# Nanobody variants against a multi-ubiquitin domain-containing protein

The target was a multi-ubiquitin domain-containing protein from unclassified Nitrososphaerota.

Target sequence: MSKEHDIDTEKQNTKDEKNHFEIFVGDIKEEWSQSQVLASDIIKKAGTEDVTTVILEALDHRNGKAVAEFKPNEMVDLTLRDRKFFRITPGGGGFS

Starting nanobody, numbered sequentially along its chain: QVQLQESGGGLVQAGGSLRLSCAASGRTSSIRRVGWFRKAPGKEREFVAAILLLSDYAYYADSVKGRFAFSRDNAKNTVYLQMNSLKPEDTAVYYCVAALSGVLENGDESEYNYWGQGTQVTVSS

Here is the predicted structure of the unmutated complex.
Amino acid sequence: MSKEHDIDTEKQNTKDEKNHFEIFVGDIKEEWSQSQVLASDIIKKAGTEDVTTVILEALDHRNGKAVAEFKPNEMVDLTLRDRKFFRITPGGGGFS
Amino acid sequence: QVQLQESGGGLVQAGGSLRLSCAASGRTSSIRRVGWFRKAPGKEREFVAAILLLSDYAYYADSVKGRFAFSRDNAKNTVYLQMNSLKPEDTAVYYCVAALSGVLENGDESEYNYWGQGTQVTVSS
């Protein structure tokens, strides 16, 4: 005996266009379906498996200036301005 | 939890230079951005400059670009703002500010969690 559950089918809406993000980490293209992505996932997809020594920078244009910085455990909101181009860099020294 | 102490203000002739200091204490390892705002008489408080501490990227208001520059001493938890080619319109109280977020959004005071008491800069003609 089976029961049908159709609750989830009624929640489809127009936001699917907003959940396709093309980004570049250096020269490496990444496609994401989530608007919020963990920085370590972006870093690893770009080929850097050891995230403990790096940060992710969001840039104002390709090879531009950083307008945001993310530790590996921080979330990146891909819907914000200037979230198409990224760079992985060694973590700079902050305050201690 | 974070305290900011400015110093280095004063009186200087137009064309001169000053270096402002902002020393942070308390939970300083949580600071991700440090910046400066200024308030001149009869004007609203305005953004001057900010730096992303981990990426070492600095951003400047157009009115000061090319004349003001950040430097810092991480061992002292201190940033410096070198102010060159000063003009009378740079006269203001300068406030050091700090934020716990690594996202730089230009000119928005609400993004800064901690504020210093301010230091007066007066540029005479």

All structures and binding outcomes here came from computation, and none was measured.

## CDR2 and its CDR1 neighbor

The first variant put threonine in place of Leu53, a CDR2 residue resting against the target's Phe95. This was computed to be strongly unfavorable. Thr53 formed a backbone hydrogen bond with target Gly94 but lost the ring contact, probably because it was too short to reach.

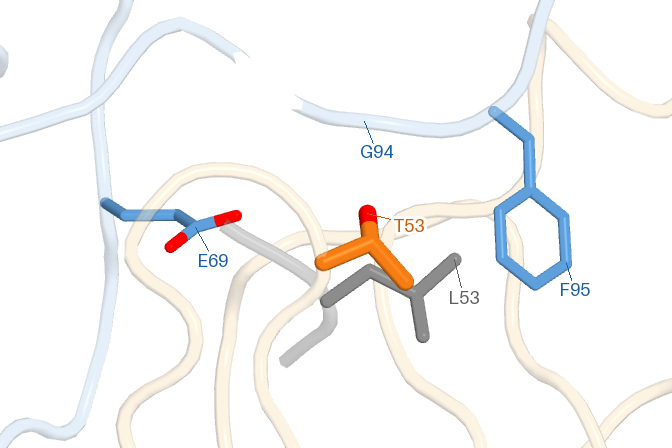
Threonine in place of Leu53 near Glu69, Gly94 and Phe95, with the old side chain gray, the new one orange and target residues blue. Each close-up shows one of several predicted models, with close polar atoms joined by dashes; the text counts only contacts that most of the models share.

Glycine in place of Asp56 altered a CDR2 position with no steady target contact. The computed effect was unfavorable. Gly56 made no steady contact either, while framework Arg72 and Asn74 lost their hydrogen bonds to target Gly93, and Asn74 shifted to Gly94. Glycine may have loosened the loop.

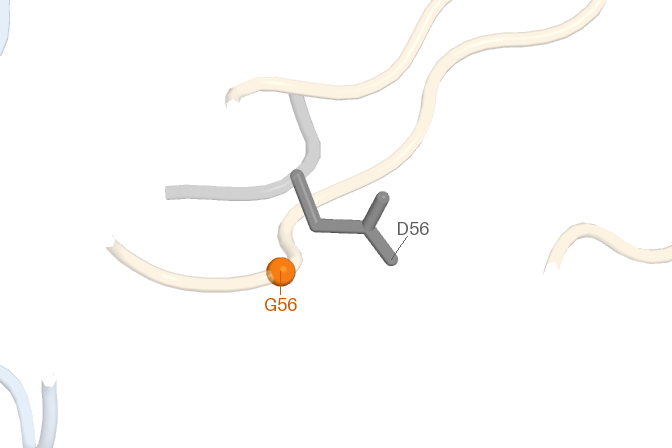
Glycine in place of Asp56, with no target residue close enough to draw.

One variant combined asparagine in place of Arg32 (CDR1) with valine in place of Tyr57 (CDR2). The arginine had formed salt bridges with target Glu69 and Glu74, and the tyrosine had covered target Lys65 and Ala66. Together they were computed to be highly unfavorable. Asn32 still reached both glutamates but could not pair charges, and Val57 retained only Lys65. Either loss could have contributed.

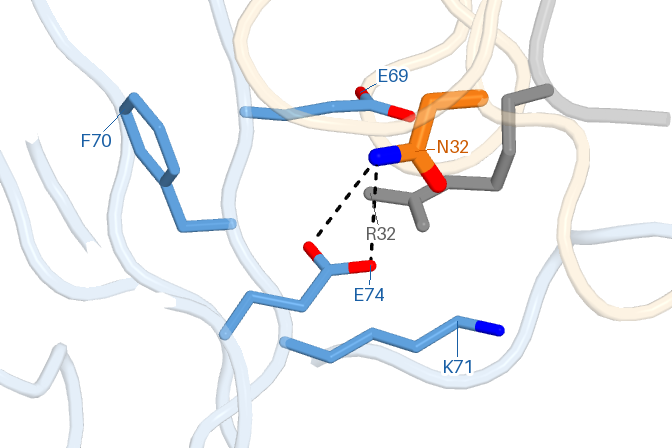
Asparagine in place of Arg32, with target Glu69, Phe70, Lys71 and Glu74.

Alanine in place of Ser55 changed a CDR2 residue that touched target Glu57 and hydrogen-bonded to Glu69 through both backbone and side chain. The substitution was computed to be favorable, and this variant became the parent. Ala55 kept the Glu57 contact and the backbone bond, while the binder's Arg32 and Leu52 settled against Glu69. The hydroxyl's bond may not have repaid the cost of shedding water.

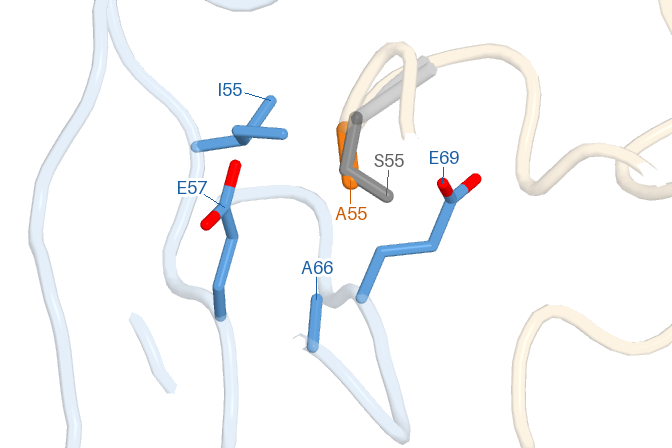
Alanine in place of Ser55, with target Ile55, Glu57, Ala66 and Glu69.

Next came aspartate in place of Leu52 and threonine in place of Leu54, both in CDR2. Leu52 had lain along target Ala66, Val67 and Glu69, and Leu54 against Ile55, Glu69, Lys71 and Gly93. The pair was computed to be very unfavorable. No reliable binding orientation emerged; lost nonpolar surface and a negative charge near target Glu69 were both plausible causes.

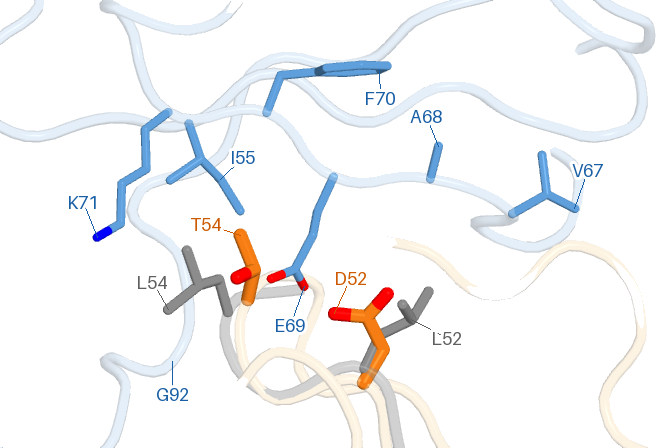
Aspartate in place of Leu52 and threonine in place of Leu54, overlaid on the parent's pose near target Ile55, Val67 to Lys71 and Gly92.

Methionine in place of Leu53, beside target Phe95, was paired with glutamate in place of Gly102, a CDR3 residue bonded backbone to backbone with target Glu69. Computation rated the variant strongly unfavorable. Its placement was uncertain, though glutamate might have crowded the backbone pairing or repelled the target's acidic residues.

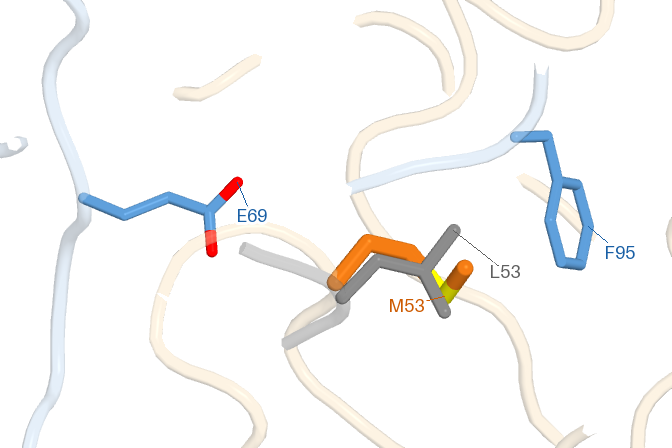
Methionine in place of Leu53, overlaid on the parent's pose near target Glu69 and Phe95.

Glycine in place of Asp56 was tried on the Ala55 parent, where the aspartate grazed target Gly92. It was again computed to be unfavorable. Gly56 had no steady partner, and the binder's Arg32 lost its packing against target Glu69 and Lys71, again suggesting an indirect effect through loop shape.

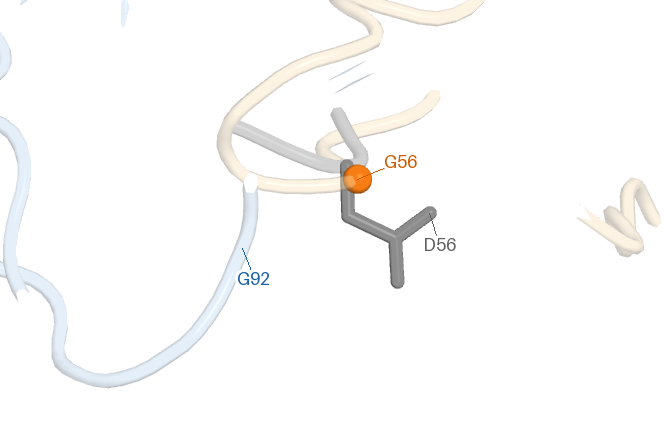
Glycine in place of Asp56, near target Gly92.

## Along the target strand around Glu69

Leucine in place of Val103 enlarged a CDR3 side chain that touched target Ala68 and Phe70. The computed result was markedly unfavorable. Leu103 kept only Phe70, while the binder's Leu52 picked up Ala68. Valine's compact, branched shape may have suited this strand-like stretch better.

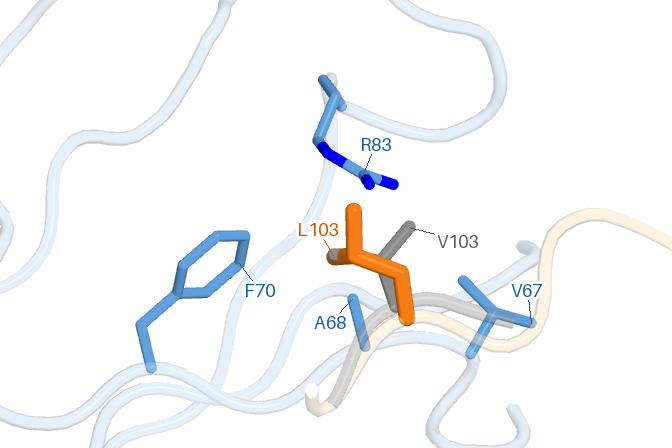
Leucine in place of Val103, with target Val67, Ala68, Phe70 and Arg83.

Tyrosine in place of Arg32 came with threonine in place of Tyr57, changing the partner of target Glu69 and Glu74 and the ring over Lys65 and Ala66. This combination was computed to be highly unfavorable. The model could not place it reliably, so losses of charge pairing and ring packing remained inferences.

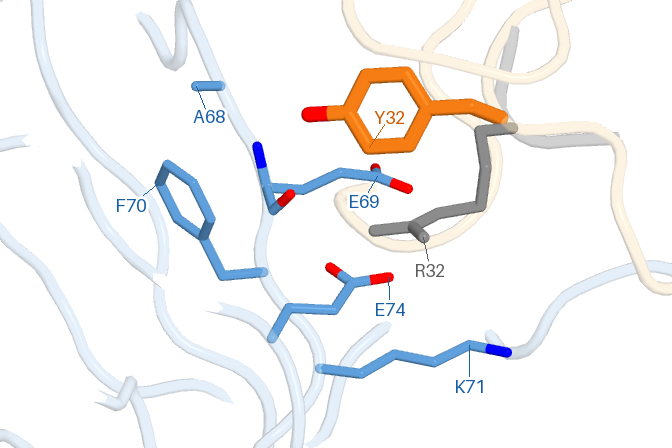
Tyrosine in place of Arg32, overlaid on the parent's pose near target Ala68 to Lys71 and Glu74.

Arginine in place of Leu54 put a charge where leucine had nestled among target Ile55, Glu69, Lys71 and Gly93. It was computed to be strongly unfavorable. No dependable complex resulted. Despite the nearby glutamate, the site probably needed a smaller, nonpolar group.

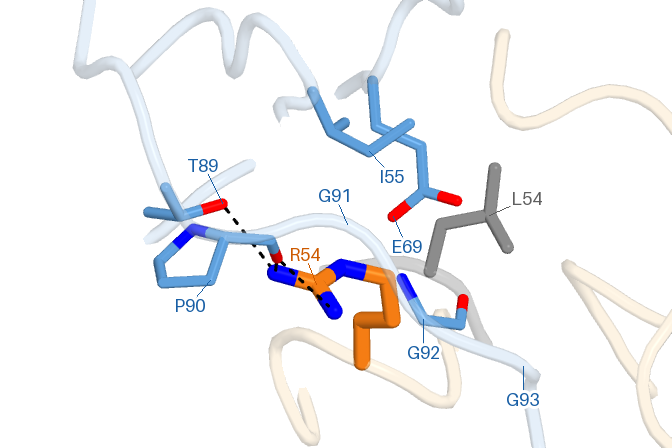
Arginine in place of Leu54, with target Ile55, Glu69 and Thr89 to Gly93.

Another variant had tyrosine in place of Arg32, which bridged target Glu69 and Glu74, and serine in place of Ala55, beside target Glu57. The outcome was computed to be very unfavorable, with no trustworthy orientation. The starting design had accommodated serine, making tyrosine the likelier cause, although it was never tested alone.

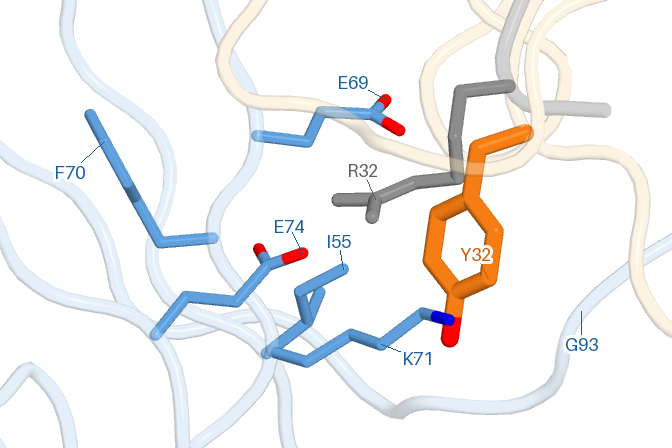
Tyrosine in place of Arg32, with target Ile55, Glu69 to Lys71, Glu74 and Gly93.

## The Phe95 pocket and the Ala66 to Glu69 surface

Methionine in place of Val34 (CDR1) was combined with phenylalanine in place of Leu52. The valine had touched target Phe95, and the leucine Ala66, Val67 and Glu69. The pair was computed to be favorable and was carried forward as the parent. Phe52 added target Ala68 to those contacts, and Met34 held Phe95, although the binder's Ile31 and Val79 drew away from that ring and Val103 left target Phe70. Larger nonpolar side chains may have filled both sites better, but neither could be credited separately.

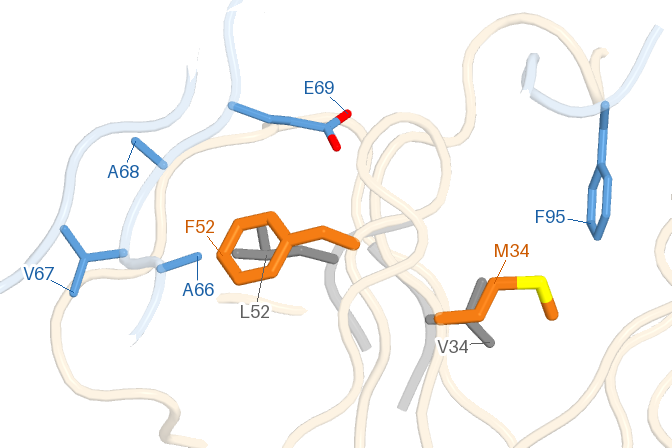
Methionine in place of Val34 and phenylalanine in place of Leu52, with target Ala66 to Glu69 and Phe95.

Proline in place of Ile31 changed a CDR1 residue that now only brushed target Phe95. Its effect was computed to be unfavorable. Pro31 also brushed the ring, and framework Val79 regained it, but the binder's Thr28 and Ser29 lost their hold on target Phe95 and Ser96. Proline's rigidity probably reshaped the loop.

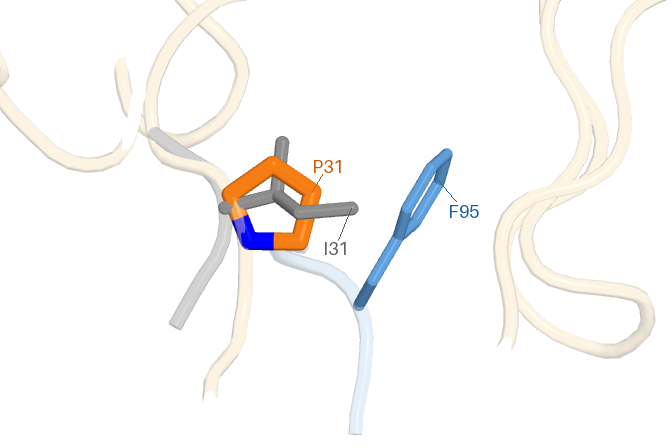
Proline in place of Ile31, beside target Phe95.

Lysine in place of Gly102 added a side chain at the backbone pairing with target Glu69. The computation came out strongly unfavorable. That hydrogen bond disappeared, and Lys102 only skimmed target Val67 to Phe70 and Glu74. Even a complementary charge seemed unable to offset the lack of room.

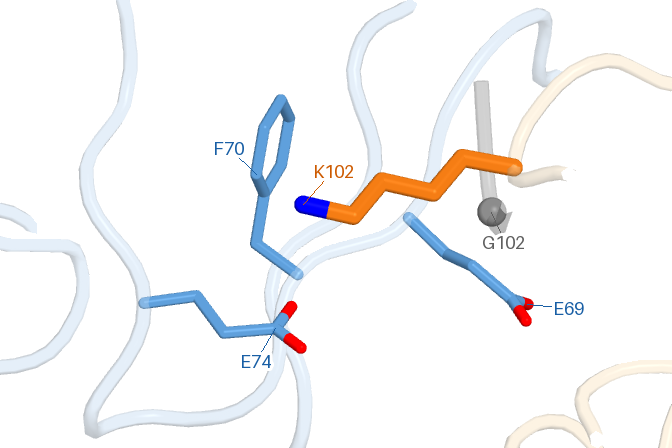
Lysine in place of Gly102, with target Glu69, Phe70 and Glu74.

Valine in place of Tyr57, this time alone, removed the ring lying on target Lys65 and Ala66. It was computed to be highly unfavorable. Val57 lost both contacts and merely grazed target Glu57, suggesting that the ring's reach mattered.

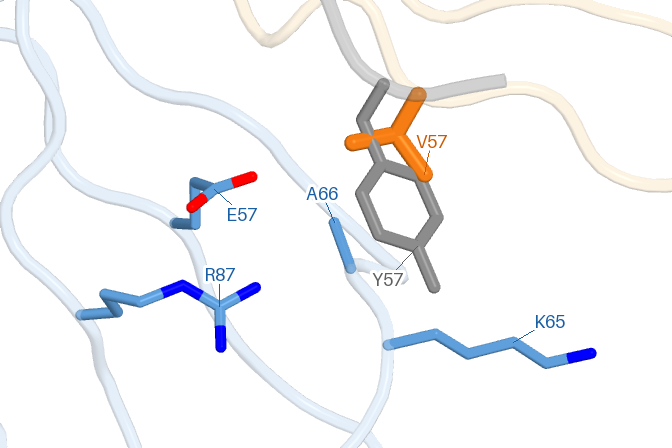
Valine in place of Tyr57, with target Glu57, Lys65, Ala66 and Arg87.

Leucine in place of Phe52 accompanied tryptophan in place of Leu53, altering the contacts with target Ala66 to Glu69 and with Phe95, respectively. Computation judged this very unfavorable. The binder's position was unresolved. Earlier parents had tolerated Leu52, so tryptophan crowding the pocket was a plausible, unisolated cause.

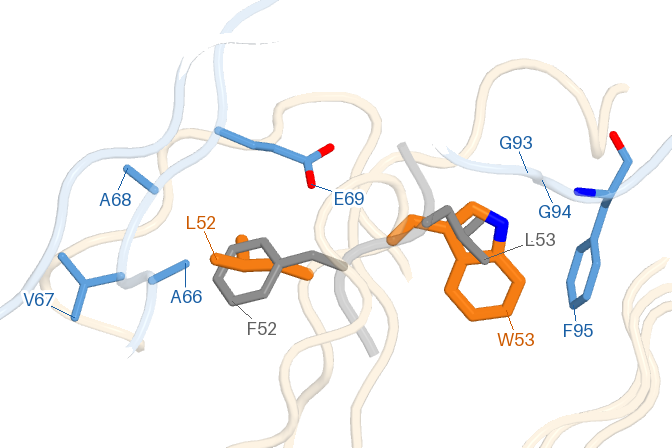
Leucine in place of Phe52 and tryptophan in place of Leu53, with target Ala66 to Glu69 and Gly93 to Phe95.

Isoleucine in place of Tyr57, over target Lys65 and Ala66, was joined by isoleucine in place of Leu104, a CDR3 residue that touched target Val67 and bonded to its backbone. The variant was computed to be markedly unfavorable. Both isoleucines made only faint contact, and the Val67 bond was lost. Branching near the backbone may have fitted poorly at either site.

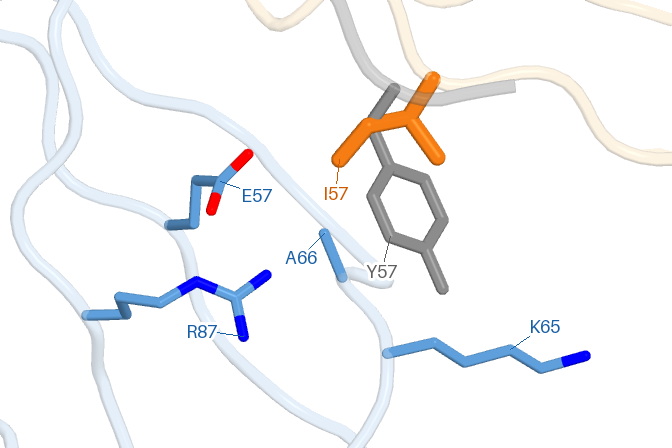
Isoleucine in place of Tyr57, with target Glu57, Lys65, Ala66 and Arg87.

Tyrosine in place of Phe52, along target Ala66 to Glu69, was paired with asparagine in place of Gly102, the backbone partner of Glu69. These were computed to be strongly unfavorable. No credible arrangement was found. Crowding at binder position 102 would fit the other substitutions there, though a buried tyrosine hydroxyl could also have contributed.

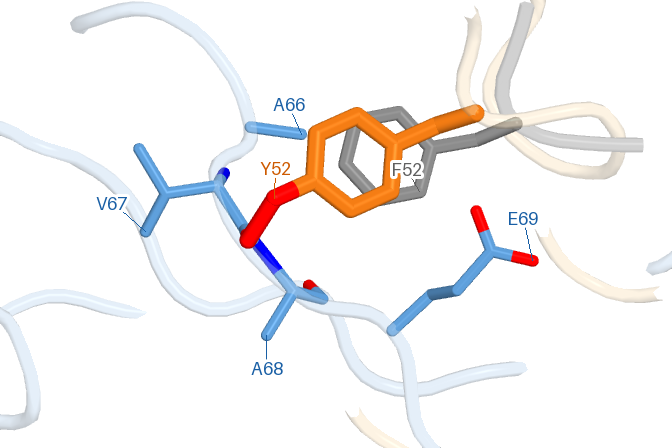
Tyrosine in place of Phe52, with target Ala66 to Glu69.

## What this target wants

The best design carried methionine in place of Val34, phenylalanine in place of Leu52 and alanine in place of Ser55. It was computed to be favorable relative to the start, with a confidently predicted interface.

Its sequence: QVQLQESGGGLVQAGGSLRLSCAASGRTSSIRRMGWFRKAPGKEREFVAAIFLLADYAYYADSVKGRFAFSRDNAKNTVYLQMNSLKPEDTAVYYCVAALSGVLENGDESEYNYWGQGTQVTVSS

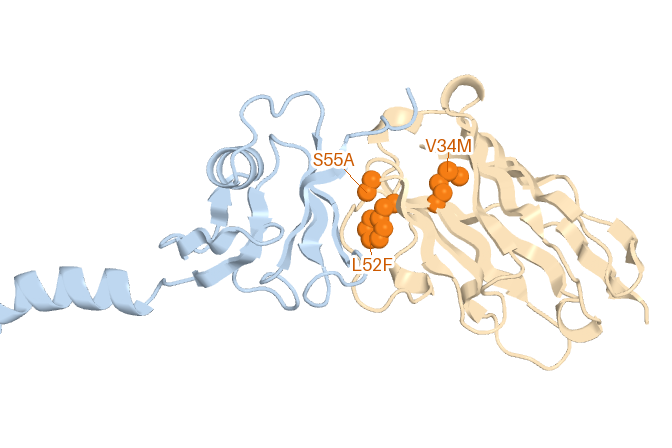
The final complex, with the target pale blue, the binder pale orange and side chains that differ from the start as orange spheres.

The predictions favored a binder that gripped two features. Target Phe95 sat in a largely nonpolar pocket including the binder's Ala24, Thr28, Met34 and Leu53. Along the target strand from Val67 to Glu69, the binder's Gly102 and Leu104 supplied backbone bonds, Val103 a compact side chain and Phe52 a broad nonpolar face. Around them, the models preferred positive Arg32 for target Glu69 and Glu74, nonpolar Leu54 by target Ile55, small Ala55, and aromatic Tyr57 over target Lys65 and Ala66.

The predictions argued against any tested side chain at binder position 102, polar replacements for Leu53 or Leu54, smaller residues for Tyr57 and leucine for Val103. They also disfavored removing the charge of Arg32, though that was tested only in pairs. Glycine at 56 and proline at 31 showed that even residues with little target contact could lower predicted binding, probably through loop shape.